# Changing a nanobody's loops against a Roseobacteraceae protein

The target is the NADH:ubiquinone oxidoreductase intermediate-associated protein 30 domain-containing protein from Roseobacteraceae.

Target sequence: MAFDLAEDAGGWTGLELDVYGNDERYDLRLRTTRLTRAWQSFRTEFVATAAWTTIKVPFDALEAYRTDASFDASELRRVGVVAVGREFAVDVAVSGVRLY

Starting nanobody binder, numbered sequentially along its chain: EVQLVESGGGVVQPGRSLRLSCAASGFTISKNTVHWVRQAPGKGLEWIGYITRGGIEAYNPSLKSLVTISRDDSTNTLYLQMNSLRAEDTAIYYCAKDRNPDSESPNPELFAYWGKGTLVTVSS

A model of the two together, with the target as the first chain:
């Protein structure tokens, strides 16, 4: 799943979101306007537990994937949640995405 | 061999704080998701929270204002800081390693390895 960020994230520390899932691993993947390829992102992993939980993801915790670009929060435009690793039934919900 | 050894439990007065430790061997804490769970007398397991290899923390919503998970990569040790302890926090506290990130088993165990636990008694 993915959604666009309407708010300028420059000057903030990171993203805070509520997640509910199936105890499987997912990536939080962020895309900025300077990325040129669909497979590029800034990402970190989390576990979507089978209870609504809040995760805080500092921008400094993100790792660049297949890009030499630096993460610039003022350019953040898209946030995605992607299943990673082994095959499993995807079952994840996200609520309350906010800057902090 | 994967081992997890919890320590730091004991008897503590209500309102006080306590820090539990979990010494890990046979795997690197900073390369895994690791959890704290607890079991109160006569109750089922209650998940407390986790920290991922990227340092992302998640907490049980009912406990998130009272607990903090951290780790020390140089000593391969996981910590649970508990504040404002109450009688209902009396439990055996366990640390647990999440399943292997590379596992392709269709039915992986949620927590592959557990410690023996450390008892925390909050007495008034």
């Amino acid at each position: 799943m993915a959604f666009d960020l309407a708010e300028d994230a420059g000057g903030w520390t990171g993203l805070e979101l509520d997640v509910y899932g199936n105890d499987e691993r997912y990536d939080l993947r962020l895309r900025t306007t300077r990325l040129t390829r669909a497979w590029q992102s800034f990402r970190t992993e989390f576990v979507a537990t089978a209870a609504w939980t809040t995760i805080k993801v500092p921008f400094d915790a993100l790792e660049a994937y297949r890009t030499d670009a630096s993460f610039d929060a003022s350019e953040l435009r898209r946030v995605g949640v992607v299943a990673v690793g082994r095959e499993f039934a995807v079952d994840v919900a996200v609520s309350g995405v906010r800057l902090y | 061999e994967v081992q997890l050894v919890e320590s730091g439990g004991g008897v503590v007065q209500p309102g006080r704080s306590l820090r539990l430790s979990c010494a890990a061997s046979g795997f690197t804490i900073s390369k895994n998701t690791v959890h704290w769970v607890r079991q109160a007398p006569g109750k089922g397991l209650e998940w407390i929270g986790y920290i991922t290899r990227g340092g992302i923390e998640a907490y049980n919503p009912s406990l998130k204002s009272l607990v903090t998970i951290s780790r020390d990569d140089s000593t391969n040790t996981l910590y649970l800081q508990m504040n404002s302890l109450r009688a209902e926090d009396t439990a055996i506290y366990y640390c647990a390693k999440d399943r292997n990130p590379d596992s392709e088993s269709p039915n992986p165990e949620l927590f592959a390895y557990w410690g023996k636990g450390t008892l925390v008694t909050v007495s008034s």

All structures and effects on binding are computed estimates, and none has been tested by experiment.

## Round 1: P106->I

Binder P106, in the CDR3 loop, grazes target R86 and becomes isoleucine. Judged against the running best, here the starting design, the variant's predicted hold on the target is neither firmer nor looser. I106 finds no steady partner, so its hydrophobic surface probably goes unused. The starting design is kept.

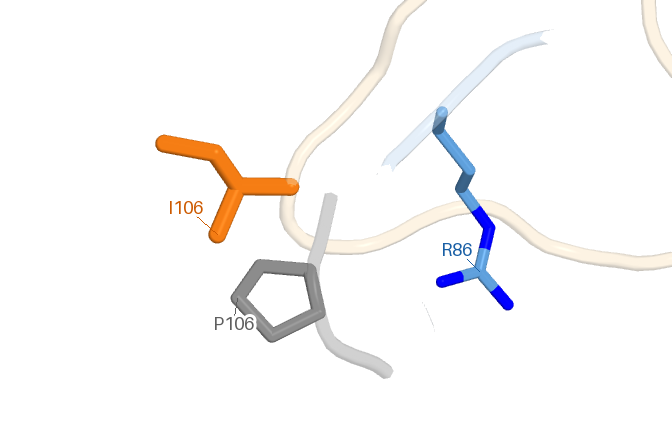
P106->I is shown with the old side chain in gray, the new one in orange and target R86 in blue. Here and below, any dashes link polar atoms that lie close in one sampled model; the description keeps to bonds found in a majority of the models.

## Round 2: A58->M, R99->D, N100->R and L110->Q

In the binder's CDR2 loop, A58 brushes target T53, T54 and I55. In CDR3, N100 grazes target R25 and L110 rests on target D23. Binder R99 hydrogen-bonds to the D23 backbone and forms a salt bridge with target E24, though it lies near the target's positive R25 and R86.

According to the prediction, this variant binds worse than the running best. It has no reliable bound pose. Reversing the charge that pairs with E24 may contribute, but the four changes cannot be separated.

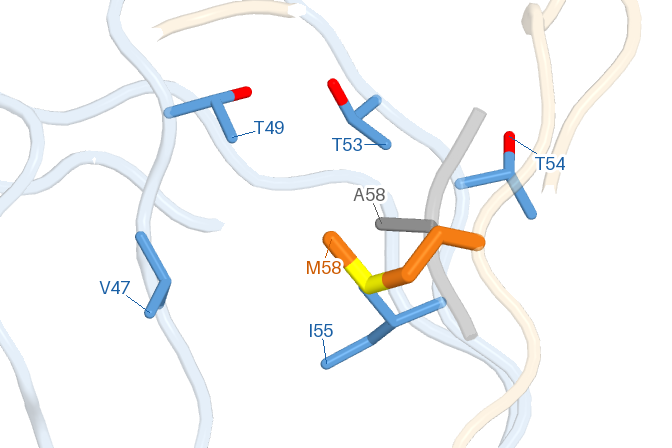
A58->M is shown with target V47, T49, T53, T54 and I55.

## Round 3: P108->W

Binder P108, in CDR3, has no lasting target contact. If you make P108->W, predicted binding goes down. The variant cannot be placed with confidence, perhaps because the loop accommodates so large a ring poorly.

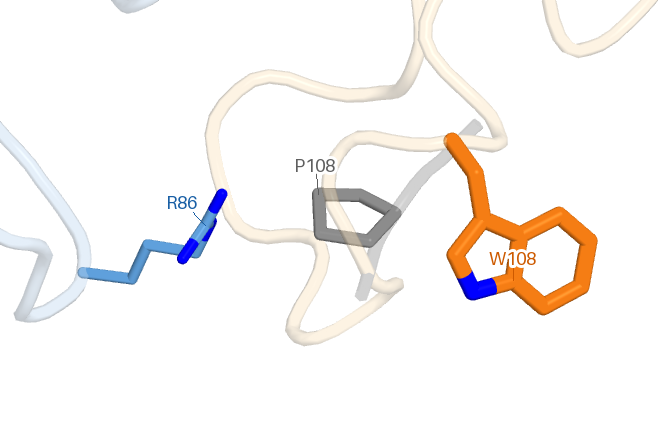
P108->W is overlaid on the earlier pose beside target R86.

## Round 4: P108->T

The same unengaged proline becomes a small, polar threonine. Checked in silico, the change looks like a wash. T108 grazes target R86, the backbone of binder N107 gains a hydrogen bond to R86, and binder T52 now meets target E45. Added contacts need not improve a design, and the change is not kept.

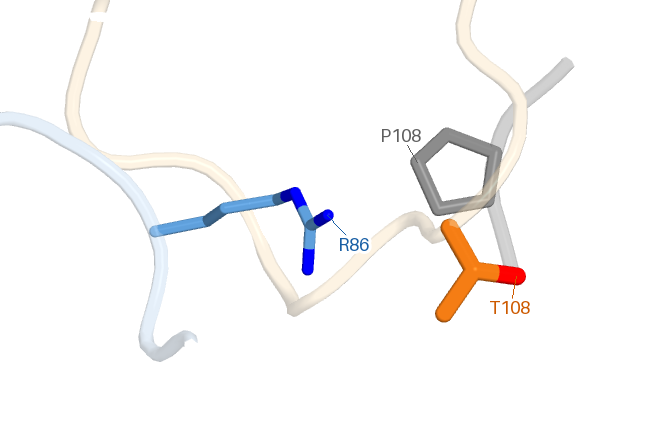
P108->T is shown with target R86.

## Round 5: Y59->L

Binder Y59, in CDR2, lightly touches target T53 and T54. Judged against the running best, the leucine variant's predicted hold is looser. Its pose is uncertain. Those light contacts hardly explain the loss, though the aromatic ring may support the shape of CDR2.

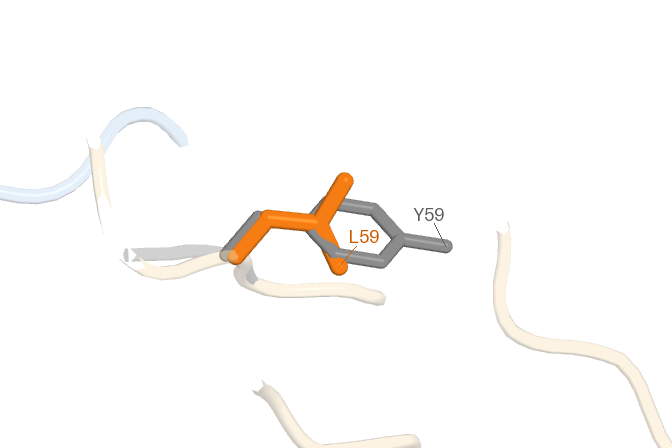
Y59->L is shown with no target residue close enough to draw.

## Round 6: Y50->F, R53->D, G54->M and P108->D

In CDR2, binder Y50 lies against target V47 and T49 and hydrogen-bonds to the V47 backbone. Binder R53 forms a salt bridge with target E45, G54 skims target T44 and A61, and P108 has no steady partner.

According to the prediction, the variant binds far worse than the running best. No dependable pose emerges. Removing the tyrosine hydroxyl and setting an acid opposite E45 are plausible costs, though neither is tested alone.

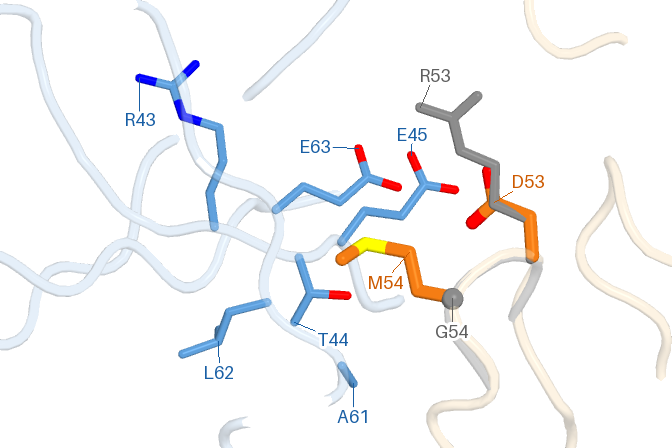
G54->M and R53->D are overlaid on the earlier pose near target T44, E45, A61 and their neighbors.

## Round 7: Y59->Q

Binder Y59, which brushes target T53 and T54, now becomes glutamine. If you make this change, predicted binding goes down sharply. The model cannot settle on a pose. Both leucine and glutamine fall short, suggesting that the ring matters and that a flexible polar chain is the poorer substitute.

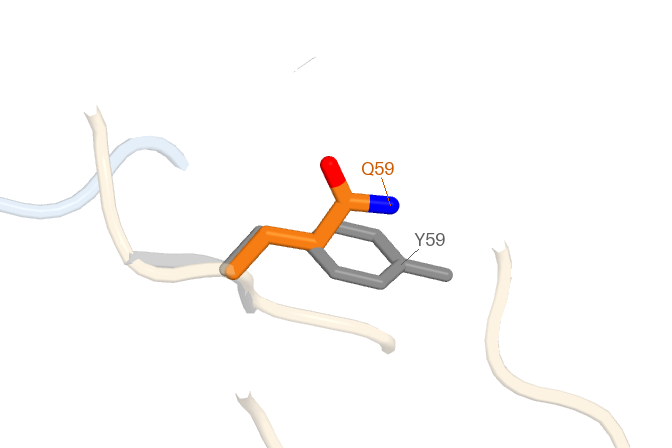
Y59->Q is overlaid on the earlier pose, with no target residue close enough to draw.

## Round 8: S105->Y

Binder S105, in CDR3, makes no steady target contact. Checked in silico, tyrosine here looks like a downgrade. The pose is unreliable and the contacts offer no explanation. The starting design remains the running best.

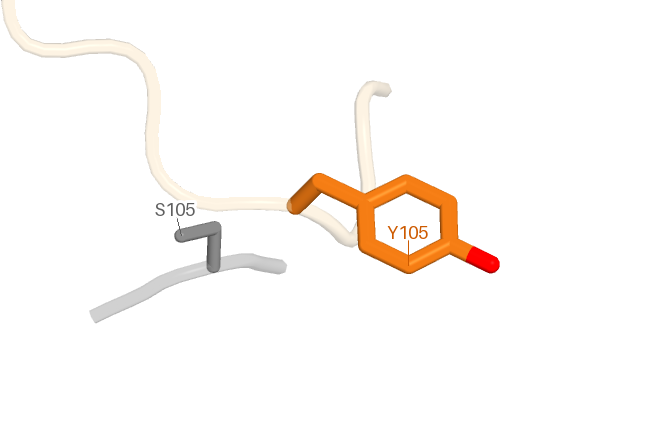
S105->Y is shown with no target residue close enough to draw.

## Round 9: G54->A, I56->L, A58->V and P106->I

Binder I56 sits against target T44, I55 and V57. The other three positions make only glancing contact: G54 with target T44 and A61, A58 with target T53 through I55, and P106 with target R86.

Judged against the running best, the variant's predicted hold is far firmer. All four changes are carried forward.

A54 and L56 keep their predecessors' partners, while V58 now presses against target T53 and I55, and I106 against target T49. In this design, binder E57 and Y59 form backbone hydrogen bonds with target K56 and T54, respectively. The aliphatic side chains probably fit the target's hydrophobic residues and threonine methyl groups more closely. No single change earns the credit, and since P106->I alone is neutral, any benefit from it seems to depend on the others.

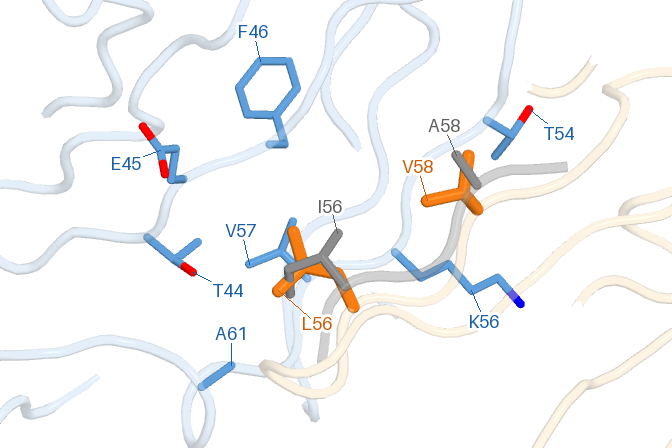
I56->L and A58->V are shown with target residues including T44, T54, K56 and V57.

## Round 10: G55->A, L56->K, Y59->A and I106->M

Binder G55, in CDR2, grazes target P58, while L56 covers target T44, I55 and V57. Binder Y59 pairs with the backbone of target T54 and leans on target K56, and I106 meets target T49.

According to the prediction, the variant binds far worse than the running best. It lacks a trustworthy pose. A charged lysine on a largely nonpolar patch is one likely cost, and losing the Y59 ring is another.

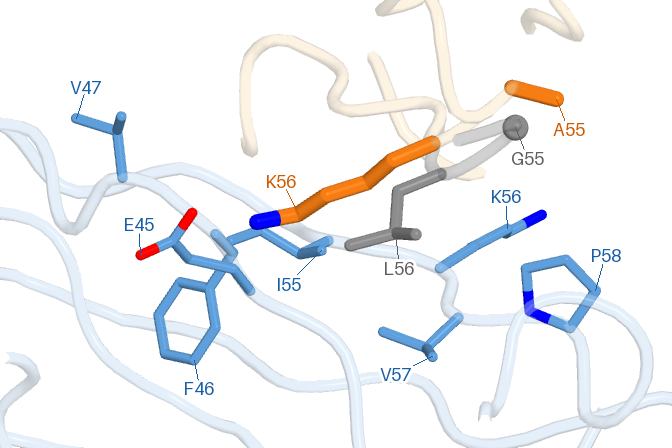
L56->K and G55->A are overlaid on the earlier pose near target I55, K56, V57 and P58.

## Round 11: G55->L, L56->Y, V58->T and I106->D

Binder G55 skims target P58, L56 and V58 cover the patch around target I55, and I106 rests on target T49. If you make these four changes, predicted binding drops steeply. The placement is uncertain. Extra bulk at 55 and 56 may crowd the interface, while polar groups at 58 and 106 may weaken hydrophobic packing.

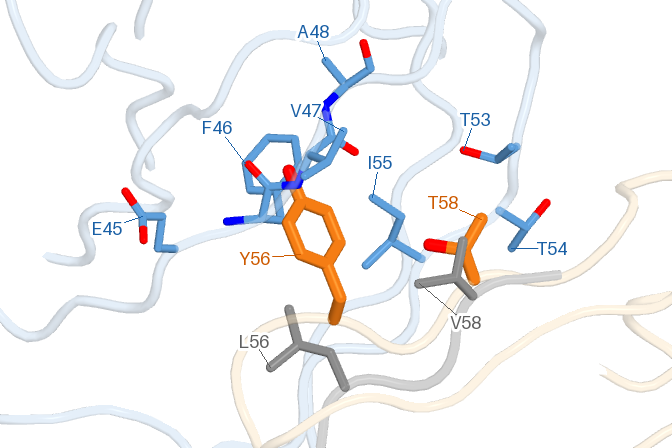
L56->Y and V58->T are overlaid on the earlier pose near target F46, T53, T54 and I55.

## Round 12: I106->F

Binder I106 lies against target T49. Checked in silico, phenylalanine here looks like a large downgrade. No reliable pose results. Both residues are hydrophobic, so the site probably selects for size and shape as well.

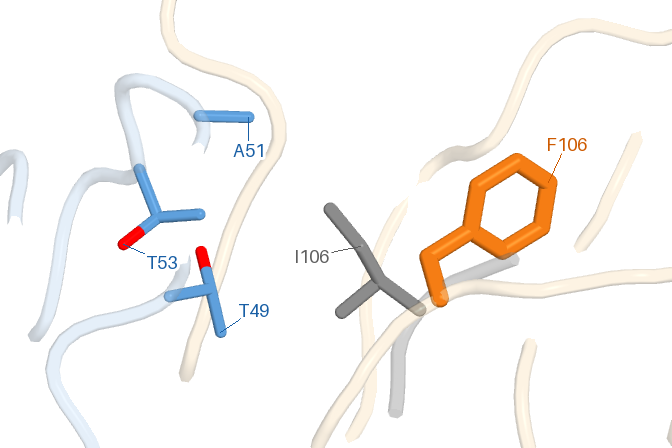
I106->F is shown with target T49, A51 and T53.

## Round 13: L56->F

Binder L56 contacts target T44, I55 and V57. Judged against the running best, the phenylalanine variant's predicted hold is far looser. Its position on the target is unresolved. A broad, rigid ring may keep the neighboring backbones too far apart to pair.

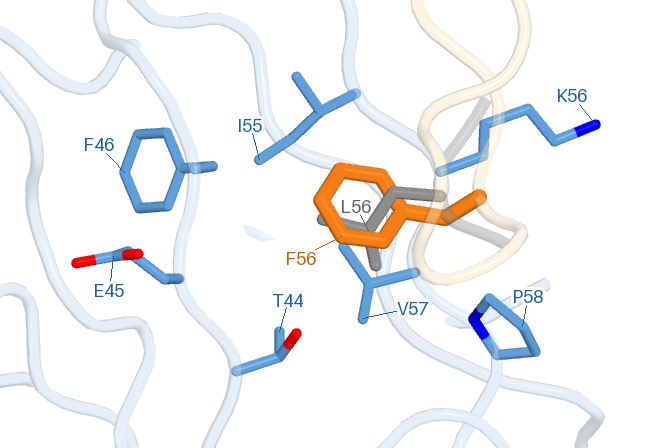
L56->F is shown with target residues including T44, I55 and V57.

## Round 14: A54->G, L56->I, I106->P and E109->P

Three binder positions revert: A54, which brushes target T44 and A61; L56, on the target I55 patch; and I106, on target T49. Binder E109, a CDR3 residue without steady contact, becomes proline.

According to the prediction, the variant binds far worse than the running best. No convincing pose remains despite the retained V58. The reversions may undo useful packing, but the new proline could also distort CDR3.

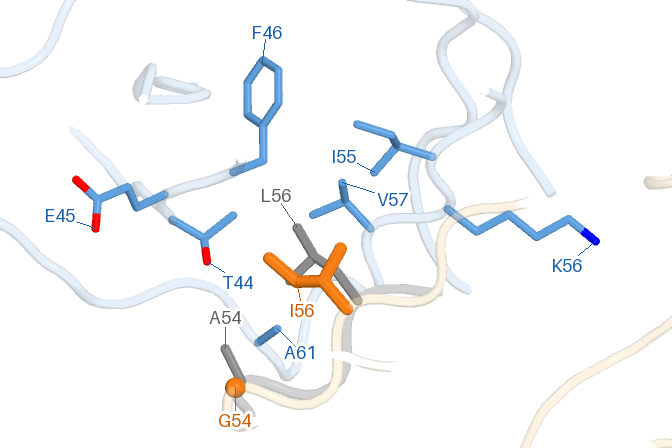
L56->I and A54->G are overlaid on the earlier pose near target T44, I55, V57 and A61.

## Round 15: L56->V, E57->D, Y59->K and D102->P

Binder L56 covers the target I55 patch, and E57 and Y59 pair with the target backbone at K56 and T54. In CDR3, the backbone of D102 hydrogen-bonds to target R25.

If you make these changes, predicted binding falls greatly. The new contacts cannot be assigned. Valine's shorter reach, the lost aromatic ring and proline's constraint on the backbone could each contribute.

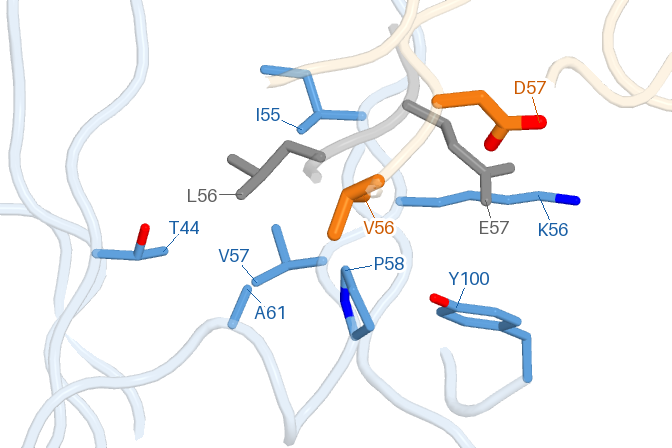
L56->V and E57->D are overlaid on the earlier pose near target T44, I55, K56 and V57.

## Round 16: G55->V, L56->Q, V58->N and Y59->L

These four binder residues lie along the target from T53 to P58, with L56 and V58 both against target I55. Checked in silico, the set looks like a large downgrade. The model gives no dependable placement. Amides at 56 and 58 probably suit the nonpolar surface poorly, and Y59->L is already unfavorable in the starting design.

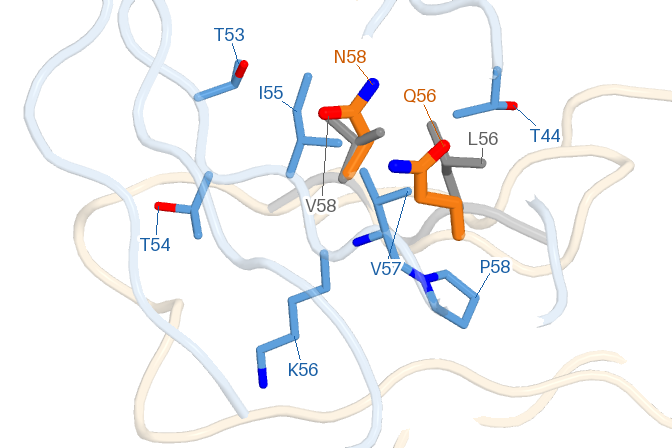
L56->Q and V58->N are overlaid on the earlier pose near target T44, T53, I55 and V57.

## Round 17: D102->Y

Binder D102 hydrogen-bonds through its backbone to target R25. Judged against the running best, the tyrosine variant's predicted hold is firmer, and the change is carried forward. Y102 only grazes R25, so direct contacts do not explain the gain. An effect on the conformation of CDR3 is possible.

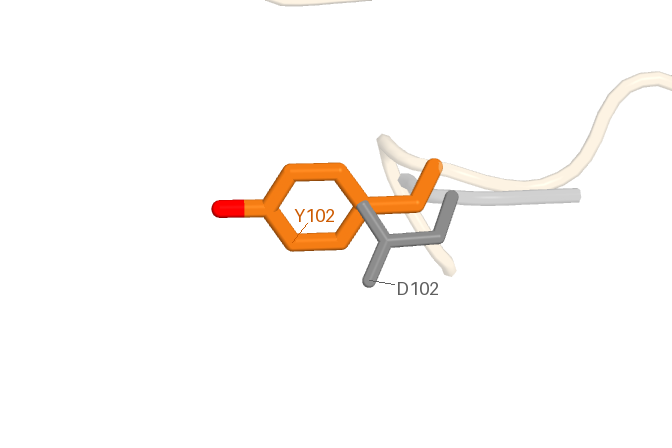
D102->Y is shown with no target residue close enough to draw.

## Round 18: V58->H

Binder V58 nestles against target T53 and I55. According to the prediction, the histidine variant binds far worse than the running best, so valine stays. The variant has no reliable pose, probably because a larger, polar ring fits poorly between the backbone-paired positions 57 and 59.

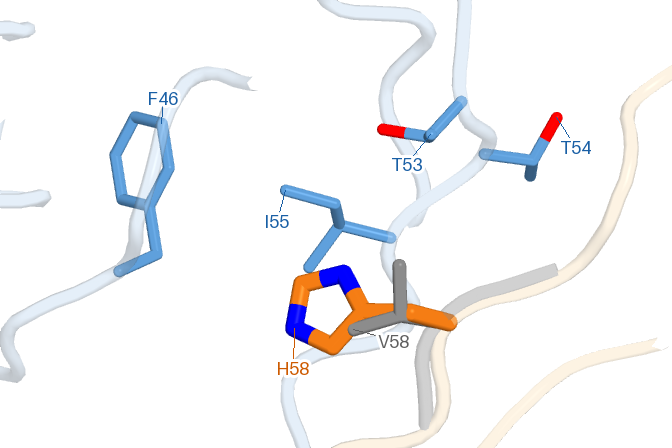
V58->H is overlaid on the earlier pose beside target F46, T53, T54 and I55.

## The design with G54->A, I56->L, A58->V, D102->Y and P106->I

The round 17 variant is the best overall. Its predicted binding is far better than that of the starting design, and its interface is modeled with moderate confidence.

Final sequence: EVQLVESGGGVVQPGRSLRLSCAASGFTISKNTVHWVRQAPGKGLEWIGYITRAGLEVYNPSLKSLVTISRDDSTNTLYLQMNSLRAEDTAIYYCAKDRNPYSESINPELFAYWGKGTLVTVSS

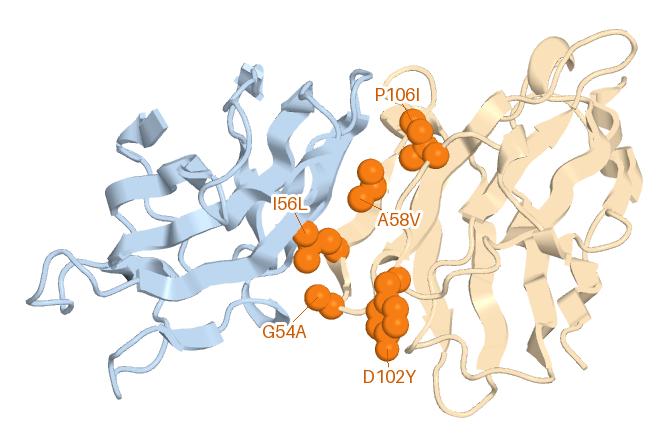
The whole final complex is shown with the target in pale blue, the binder in pale orange and the side chains that differ from the start as orange spheres.

## What this target wants from a binder

The predictions favor a CDR2 that lies along the target strand from T53 to P58, held by backbone hydrogen bonds from binder E57 and Y59. They favor fitted aliphatic side chains: L56 against target T44, I55 and V57, V58 against target T53 and I55, and I106 in CDR3 against target T49. Tyrosine is preferred at binder positions 59 and 102, while the small A54 is supported only as part of a group.

Other contacts in the final model are never varied. Binder E104 forms a salt bridge with target R25 and touches target V47. In the binder's framework, W47 rests on target T53, P61 rests on target W52 and T53, and K64 forms salt bridges with target E16 and D18 despite the nearby positive charge of target R98.

The predictions argue against phenylalanine at binder position 56 or 106 and histidine at 58. In the starting design, they also disfavor leucine or glutamine at 59 and large aromatics at 105 or 108. Charged or polar replacements at the aliphatic positions look unfavorable too, although that evidence comes mostly from combined changes.